# Shaping an antibody Fv against a Sporosarcina protein-tyrosine-phosphatase

The target is a protein-tyrosine-phosphatase from Sporosarcina, possibly a single domain of it. The site centers on a strand flanked by acidic loops and helices, and the antibody's long CDR-H3 pairs with it backbone to backbone.

Target sequence: MPIEENANMGEGIEIEEYNNLVKRVERNLLPLAVNGKYMIIEFADQEIPSIALNIFYELQLLGYVPIIANSEINSDFRCNPTKLYRFVAKGALVQIDESSIIGRKGKSVKKFVMKLCKHNLVHFVSSNIDDFADNLFFSKMANNYLRKKFPSHFVNYLQENAKHVRNGDFFHTRTPIKFK

Starting Fv: VH: QVQLVQSGAEVKKPGSSVKVSCKASGGIFSYSVISWVRQAPGQGLEWMGWIDIDDGTTNYAQKFQGRVIITADESSNTAYMELNSLKSEDTAVYYCAKKVYKIRISGSGPFNTYRYIWGQGTMVTVSS VL: DIVLTQTPLSLPVSLGDQASISCRSSQSLSNIDGDSILHWYLQKPGQSPKLLIYKTSNRASGVPDRFSGSGSGTDFTLKISRVEAEDLGVYFCSQKRFKSPITFGAGTKLELK

Predicted starting complex, target first:
Amino acid sequence: MPIEENANMGEGIEIEEYNNLVKRVERNLLPLAVNGKYMIIEFADQEIPSIALNIFYELQLLGYVPIIANSEINSDFRCNPTKLYRFVAKGALVQIDESSIIGRKGKSVKKFVMKLCKHNLVHFVSSNIDDFADNLFFSKMANNYLRKKFPSHFVNYLQENAKHVRNGDFFHTRTPIKFK
Amino acid sequence: QVQLVQSGAEVKKPGSSVKVSCKASGGIFSYSVISWVRQAPGQGLEWMGWIDIDDGTTNYAQKFQGRVIITADESSNTAYMELNSLKSEDTAVYYCAKKVYKIRISGSGPFNTYRYIWGQGTMVTVSS
Amino acid sequence: DIVLTQTPLSLPVSLGDQASISCRSSQSLSNIDGDSILHWYLQKPGQSPKLLIYKTSNRASGVPDRFSGSGSGTDFTLKISRVEAEDLGVYFCSQKRFKSPITFGAGTKLELK
Repeated sequence: MPIEENANMGEGIEIEEYNNLVKRVERNLLPLAVNGKYMIIEFADQEIPSIALNIFYELQLLGYVPIIANSEINSDFRCNPTKLYRFVAKGALVQIDESSIIGRKGKSVKKFVMKLCKHNLVHFVSSNIDDFADNLFFSKMANNYLRKKFPSHFVNYLQENAKHVRNGDFFHTRTPIKFK
Repeated sequence: QVQLVQSGAEVKKPGSSVKVSCKASGGIFSYSVISWVRQAPGQGLEWMGWIDIDDGTTNYAQKFQGRVIITADESSNTAYMELNSLKSEDTAVYYCAKKVYKIRISGSGPFNTYRYIWGQGTMVTVSS
Repeated sequence: DIVLTQTPLSLPVSLGDQASISCRSSQSLSNIDGDSILHWYLQKPGQSPKLLIYKTSNRASGVPDRFSGSGSGTDFTLKISRVEAEDLGVYFCSQKRFKSPITFGAGTKLELK
């Protein structure tokens, strides 16, 4: 007799149904795109499934730009940051929660975020991804910390990127830097 | 919907080997991690190992190191578990399982992140 | 491998009793985002195991309110506020920490006195 798993109690998109992705985007996901162009995506699991790159590629073929949220607290990205680099090298953007920058999620997460910034793997910072359009700006504390650690042009870059995402504008990103 | 269908029951003599198959249908086999778990009569669940279909990497429970071989054939969407040097205590139902991955688009509401799909089980009986 | 130690291994009860089952992990099961990856299964006599509680305290679909889970770090507890006949069987804790093998506790048999 099979062992039953019955924990499917929320909204989410099972990526194992990849062959239905186009229909799901057209029917269910388009209203969630920021200004019809950007899709802010979280991985529900601590393991990043390898098919995710293919899914991101298909979304881009449909005209959307995927943004990975909360990568700094994902165990697989933290242990294997080259995976995050691969997503960015293939056109994904990365959002970081400001609480990670100011240390509220611990020193290890903060250190990881600083490493990502040095590798051009952070595109904007926000405070609430579920209401991104109304939460573009990061706190005075996060701003002060970033300007202490990075040149002003980098912090301005992060701020301008967030505005472009909200407005649905194309913008150029800095070339991601591989991990050794 | 993804289903895992396992090979039929087997009766084996001590010292022999068994190879149980687990075929995935109605979904994606590539990029999966397939786990093997067994349950002896009247006992608990015992994890044996897994295989990552994407790169062929395996991880075996310490108890089964040297006796278990987990493989996969992407062309047939089938994973296999082979257990060697069978003993009477290896009499059990053997299960395969895979995790279902989910993604969330911001603004879609909260979601539950935990789901596995299990095969129906394969009874292996080891007796003289 | 992460070892899960359940106590007791056998728990005789009368119907209507409260029951409490412990699971202790050899390593912390906490994630950075606060989730604990400890799950509970029930296998009733003659049936396949079924998910009861996931991520420490969340009841699976169709699981009655009398079941509750709690704990953090290395120490986890499943409680039944009022045991009914259909609750008899073997309870297993389970975990899947990132990059660790899935492991199970040895089980706790809930049985009538």

The structures here are modeled, so every effect on binding is a prediction. Numbering is sequential along each chain. Binder residues carry VH or VL, and all others belong to the target.

## VH Phe111Gln, Asn112Thr and Tyr116Asp

In the starting CDR-H3, VH Phe111 rests on Gly10 and Ala44, VH Asn112 on Met9, and VH Tyr116 on Glu5. Replacing all three is predicted to bind far worse. No reliable pose emerges, but losing both rings and placing an acid near Glu5 are plausible costs.

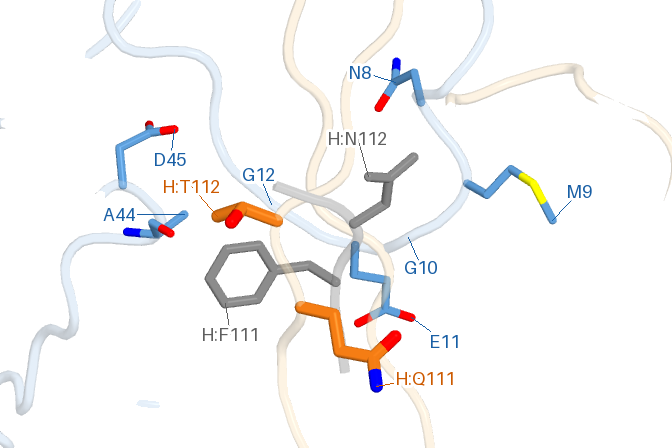
VH Asn112Thr and Phe111Gln overlaid on the earlier pose near Met9, Gly10 and Ala44, with old side chains gray, new ones orange and target residues blue. Each close-up shows one of several predicted models, with close polar atoms joined by dashes; the discussion ignores those that don't recur across predictions.

## VH Tyr31Phe and Ile105Arg, VL Ser61Asp

VH Tyr31 hydrogen-bonds to Asn54, VH Ile105 lies against Leu29, Leu32 and Ile41, and VL Ser61 shares a backbone bond with Asn6. Predicted binding is much worse, and the complex cannot be placed confidently. The missing hydroxyl or a charge among hydrophobic residues could be responsible.

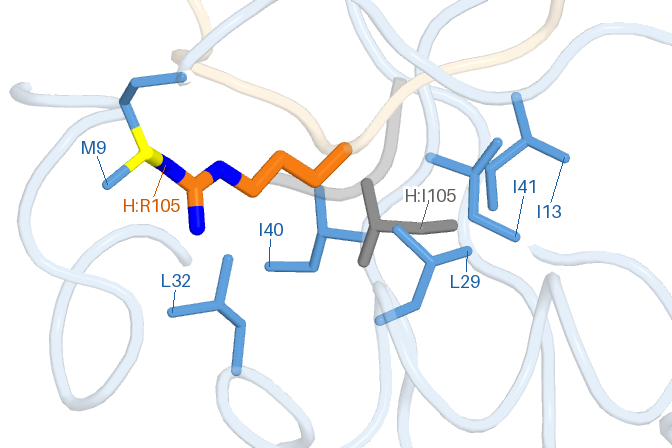
VH Ile105Arg near Leu29, Leu32 and Ile41.

## VH Asp54Glu, Ile103Leu and Arg104Phe, VL Phe98Met

VH Asp54 grazes Ser50, VH Ile103 contacts Ile15 and Phe43, and VH Arg104 forms salt bridges with Glu42 and Asp130. VL Phe98 sits among Glu47, Ser75, Asp76 and Cys79. This variant is predicted to bind far worse. Its pose is uncertain, though phenylalanine cannot replace those salt bridges.

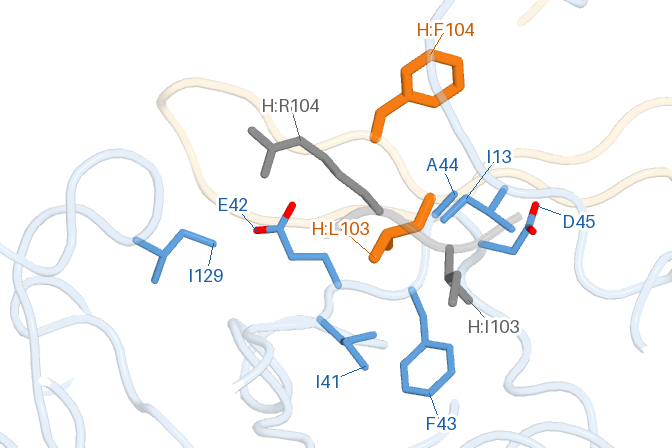
VH Ile103Leu and Arg104Phe overlaid on the earlier pose beside Glu42 and Phe43.

## VH Asp52Lys and Val100Ile, VL Ile32Leu

VH Asp52 has no stable partner, VH Val100 leans on Glu14, and VL Ile32 meets Ile73, Arg78 and Val109. The combination is predicted to bind better and becomes the running best. VH Lys52 just reaches Glu47, VH Ile100 stays on Glu14, and VL Leu32 loses Val109. Reversing a charge near an acidic loop may help, although no substitution is isolated.

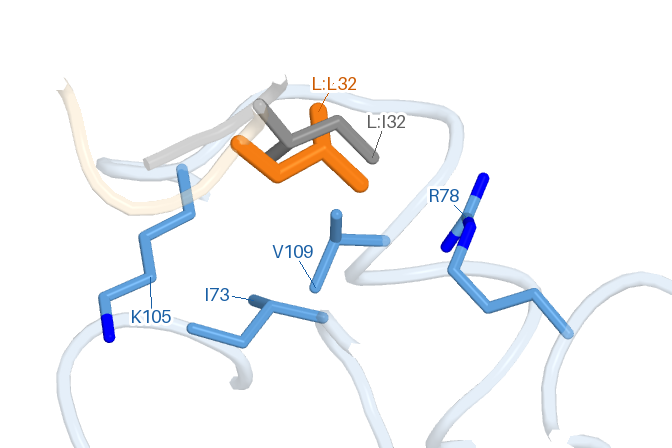
VL Ile32Leu beside Ile73, Arg78 and Val109.

## VH Lys98Asn and Phe111Leu

VH Lys98 forms a salt bridge with Glu16, while VH Phe111 now covers Gly12 and Ala44. Changing both gives far worse predicted binding, with no dependable pose. Losing the charge opposite Glu16 is a likely contributor.

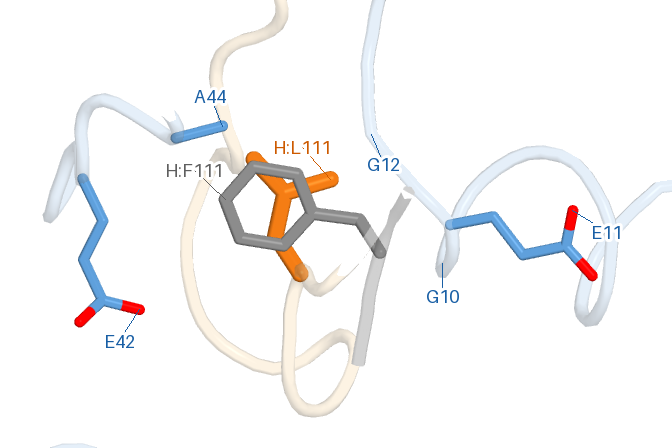
VH Phe111Leu near Gly12 and Ala44.

## VH Ile105Tyr and Ser106Arg

Here VH Ile105 contacts Ile13 and Met39, and VH Ser106 touches target Leu32 and bonds to Ile40 through its backbone. The variant is predicted to bind about as well, so the running best stands. Both new residues only brush Ile40, while VL Lys99 settles against Cys79, perhaps offsetting the losses.

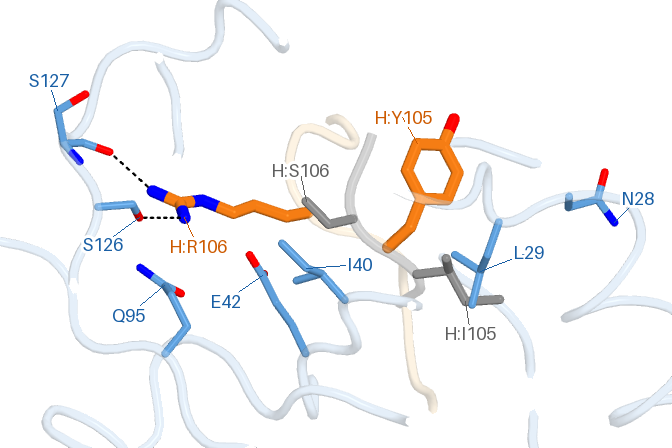
VH Ser106Arg and Ile105Tyr near Leu29, Ile40 and Glu42.

## VH Tyr31Ser, VL Lys55Trp

VH Tyr31 covers Ser50 and Ile51 besides bonding to Asn54, and VL Lys55 skims Ala44. The pair is predicted to bind much worse and yields no trustworthy pose. Serine may be too short to do the tyrosine's work, or tryptophan too bulky.

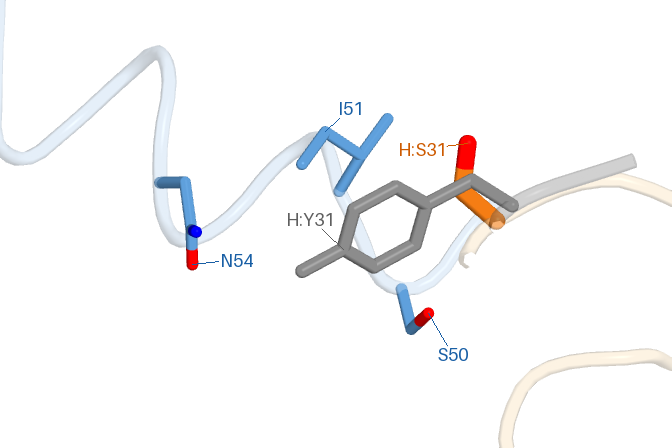
VH Tyr31Ser beside Ser50, Ile51 and Asn54.

## VH Ser106Asp and Gly109Tyr, VL Phe98Tyr

VH Ser106 pairs with Ile40, VH Gly109 has no lasting contact, and VL Phe98 lies between Glu47 and the helix bearing Cys79. Predicted binding is far worse, with the pose unresolved. Another acid may suit this acidic site poorly, and replacing glycine could strain the loop.

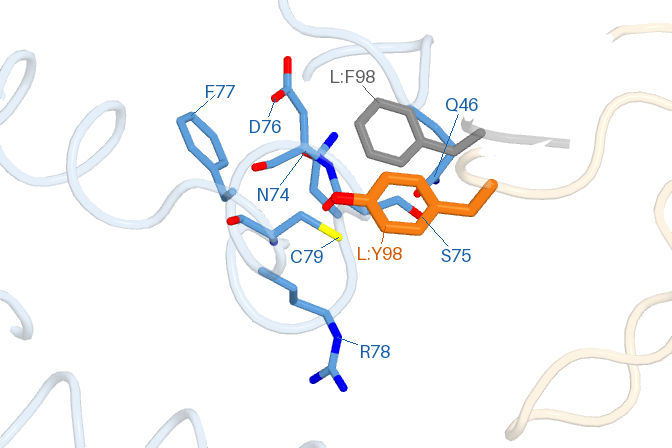
VL Phe98Tyr overlaid on the earlier pose near Ser75, Asp76 and Cys79.

## VH Lys52Asp, Tyr101Phe and Thr113Gly, VL Lys99Leu

VH Lys52 grazes Glu47, to which VH Tyr101 hydrogen-bonds. VH Thr113 rests on Ala44, and VL Lys99 brushes Cys79. This set is predicted to bind far worse. VH Phe101 keeps the ring contacts but loses the Glu47 bond, and VH Asp52 and VL Leu99 disengage. Hydrogen bonds to Ser50 and Asp45 also go, apparently outweighing a new salt bridge from VH Lys99 to Glu47.

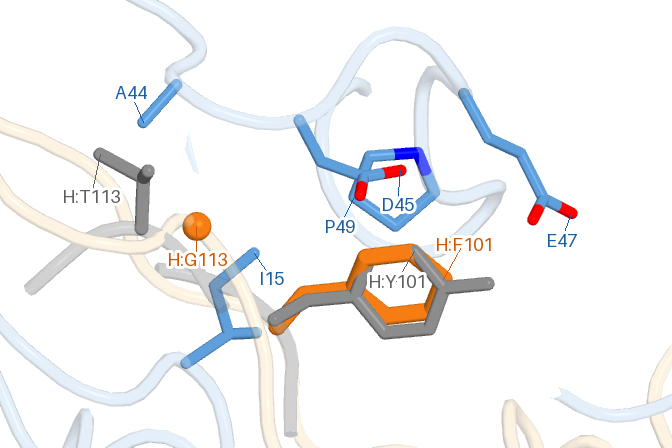
VH Tyr101Phe and Thr113Gly near Ile15, Ala44 and Glu47.

## VH Arg104Ser, Ser106Met and Ser108Gly, VL Lys55Arg

VH Arg104 and VH Ser106 hold the strand at Glu42 and Ile40, VH Ser108 lacks a steady partner, and VL Lys55 skims Ala44. The result is predicted to bind much worse. Without a credible pose, the lost charge facing Glu42 is only a suspect.

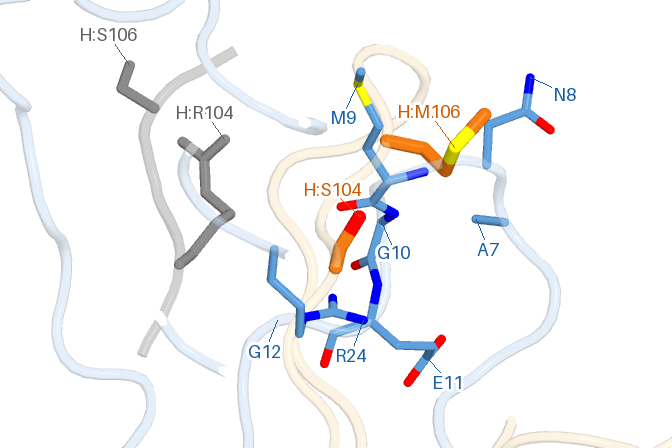
VH Ser106Met and Arg104Ser overlaid on the earlier pose, with Ala7 through Gly12 and Arg24.

## VH Ile28Met, Asp54Glu, Gly109Met and Pro110Asp

VH Ile28 contacts Ile51, VH Asp54 bonds to Ser50, VH Gly109 is unengaged, and VH Pro110 grazes Glu11. Together the substitutions are predicted to bind worse. VH Glu54 retains Ser50, VH Met109 reaches Gly10, and VH Met28 adds a backbone bond to Glu16. However, VH Lys98 loses its Glu16 salt bridge, which may matter more.

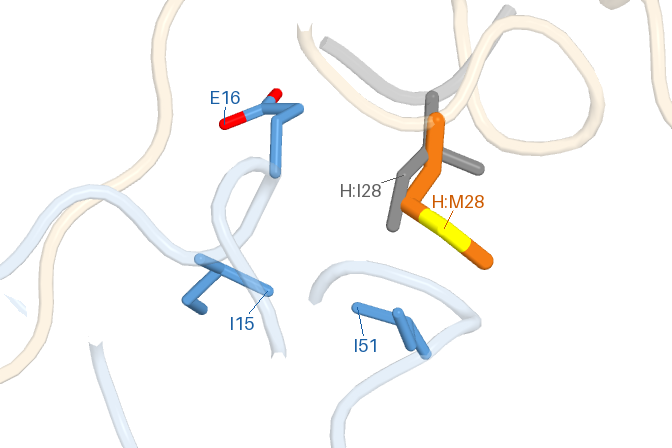
VH Ile28Met near Ile15, Glu16 and Ile51.

## VH Ile28Phe, VL Phe98Thr

VH Ile28 leans on Ile51, and VL Phe98 spans Glu47, Ser75, Asp76 and Cys79. Predicted binding is far worse. The pose shifts, with VH Phe28 spreading onto Glu16, Glu17 and Tyr18 while VL Thr98 scarcely reaches Gln46 and Ser75. The Glu16 salt bridge breaks again, so the added packing seems a poor trade.

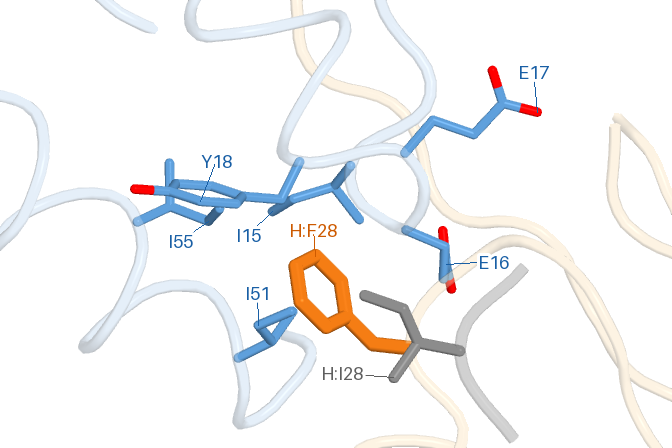
VH Ile28Phe beside Glu16, Tyr18 and Ile51.

## VH Ser106Arg, VL Leu32Ile

VH Ser106 meets target Leu32 and Ile40, while VL Leu32 contacts Ile73 and Arg78. This variant is predicted to bind better, and both substitutions carry forward. In a shifted pose, VH Arg106 keeps the Ile40 backbone bond and lies against Phe132, and VL Ile32 regains Val109. Arginine brought no net gain alongside VH Tyr105, so its value may depend on its neighbor, or the VL reversion may contribute.

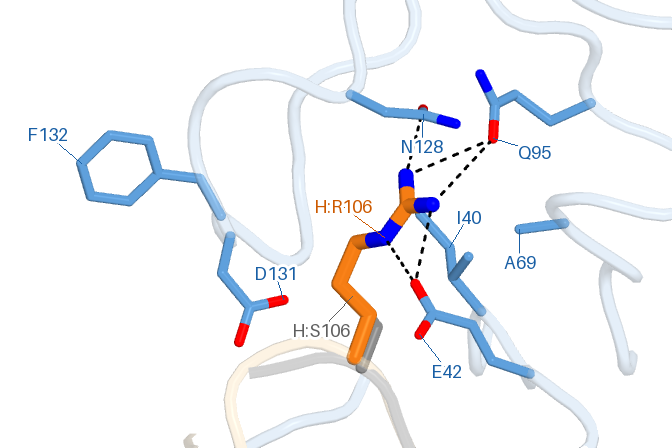
VH Ser106Arg near Ile40, Asp131 and Phe132.

## VH Lys102Ser, Phe111Pro and Asn112Thr, VL Lys99Gly

VH Lys102 stretches over Glu11, Ile13 and Glu14, and VH Phe111 now covers Glu42 through Ala44. VH Asn112 grazes Ala44, and VL Lys99 has no stable contact. Predicted to bind better, this becomes the running best. VH Ser102 keeps the backbone bonds to Ala44 and Asp45, VH Pro111 meets Gly12 and Ala44, and the other two stay unengaged. VH Ile105 gains Ile13 and VH Ser108 gains Glu11, suggesting that a trimmer loop seats more easily.

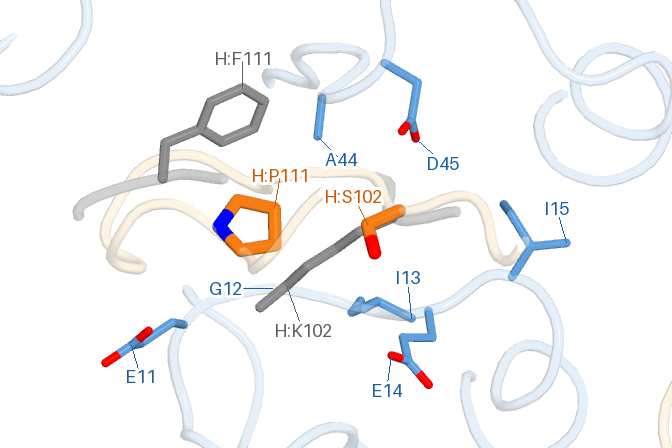
VH Lys102Ser and Phe111Pro near Gly12, Ala44 and Asp45.

## VH Asp54Pro and Thr113Ile, VL Phe98Tyr

VH Asp54 bonds to Ser50, VH Thr113 touches Ala44, and VL Phe98 links Gln46 and Glu47 to the neighboring helix. The prediction is for worse binding. VH Ile113 retains Ala44, but VH Pro54 loses the hydrogen bond. VL Tyr98 bonds to Asp76 and Asn80 while leaving Gln46 and Glu47, possibly an unfavorable exchange.

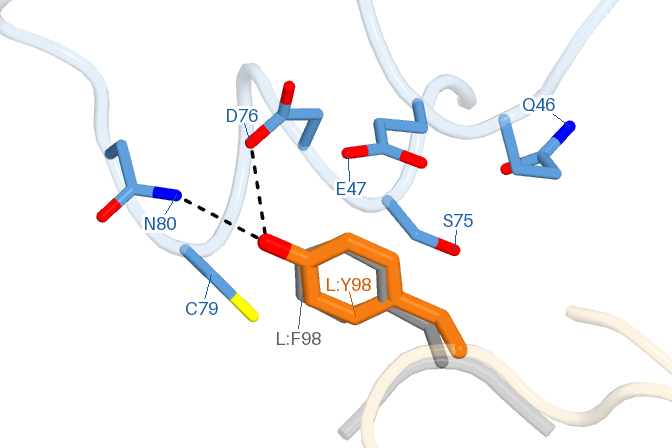
VL Phe98Tyr among Gln46, Glu47, Asp76 and Asn80.

## VH Tyr101Trp, Arg106Ser and Gly109Ser, VL Phe98Asp

VH Tyr101 bonds to Glu47, which VL Phe98 also contacts. VH Arg106 lies along Ile40, Ile129 and Asp130, and VH Gly109 skims Gly10 through Gly12. The variant is predicted to bind worse. Both serines gain hydrogen bonds, but VH Trp101 trades the Glu47 bond for contact with Glu16, and VL Asp98 only brushes Ser75. An acid probably fits badly between Glu47 and Asp76.

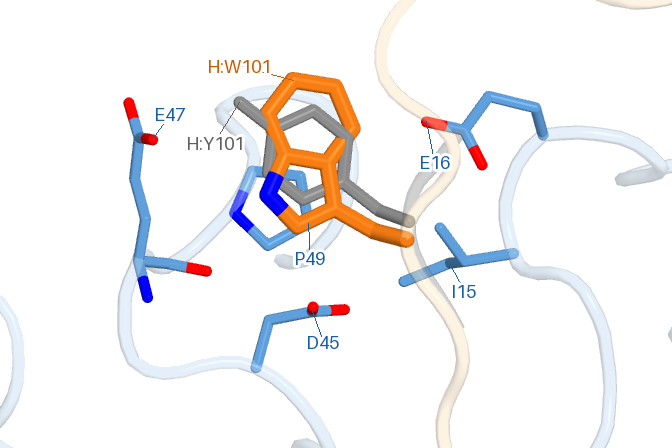
VH Tyr101Trp near Ile15, Glu16 and Glu47.

## The best design and what the target favors

The overall best carries VH Asp52Lys, Val100Ile, Lys102Ser, Ser106Arg, Phe111Pro and Asn112Thr, plus VL Lys99Gly. It is predicted to bind far better than the start, with a confidently modeled interface.

Final Fv: VH: QVQLVQSGAEVKKPGSSVKVSCKASGGIFSYSVISWVRQAPGQGLEWMGWIKIDDGTTNYAQKFQGRVIITADESSNTAYMELNSLKSEDTAVYYCAKKIYSIRIRGSGPPTTYRYIWGQGTMVTVSS VL: DIVLTQTPLSLPVSLGDQASISCRSSQSLSNIDGDSILHWYLQKPGQSPKLLIYKTSNRASGVPDRFSGSGSGTDFTLKISRVEAEDLGVYFCSQKRFGSPITFGAGTKLELK

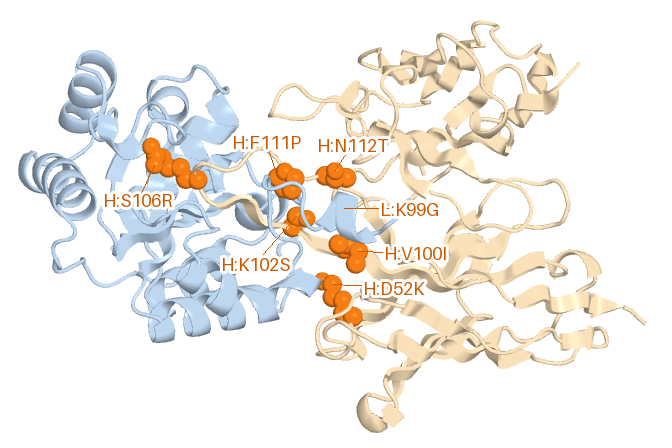
The final complex, with the target pale blue, the binder pale orange and changed side chains as orange spheres.

The predictions favor a CDR-H3 whose backbone pairs with Ile13, Ile15, Ile40, Glu42 and Ala44, with hydrophobic VH Ile103 against Ile15, Ile41 and Phe43. Basic side chains match the surrounding acids: VH Lys52 with Glu47, VH Lys98 with Glu16, VH Lys99 with Asp45, VH Arg104 with Glu42 and Asp130, and VH Arg115 with Glu14.

They also favor tyrosines that both pack and hydrogen-bond at VH 31 and 101, phenylalanine at VL 98, compact serine and proline at VH 102 and 111, and VH Arg106 beside VH Ile105. Because substitutions come in groups, each preference is an inference. On that basis, avoid adding acids opposite acids, removing those aromatic rings, or gaining packing at VH 28 at the expense of the Glu16 salt bridge.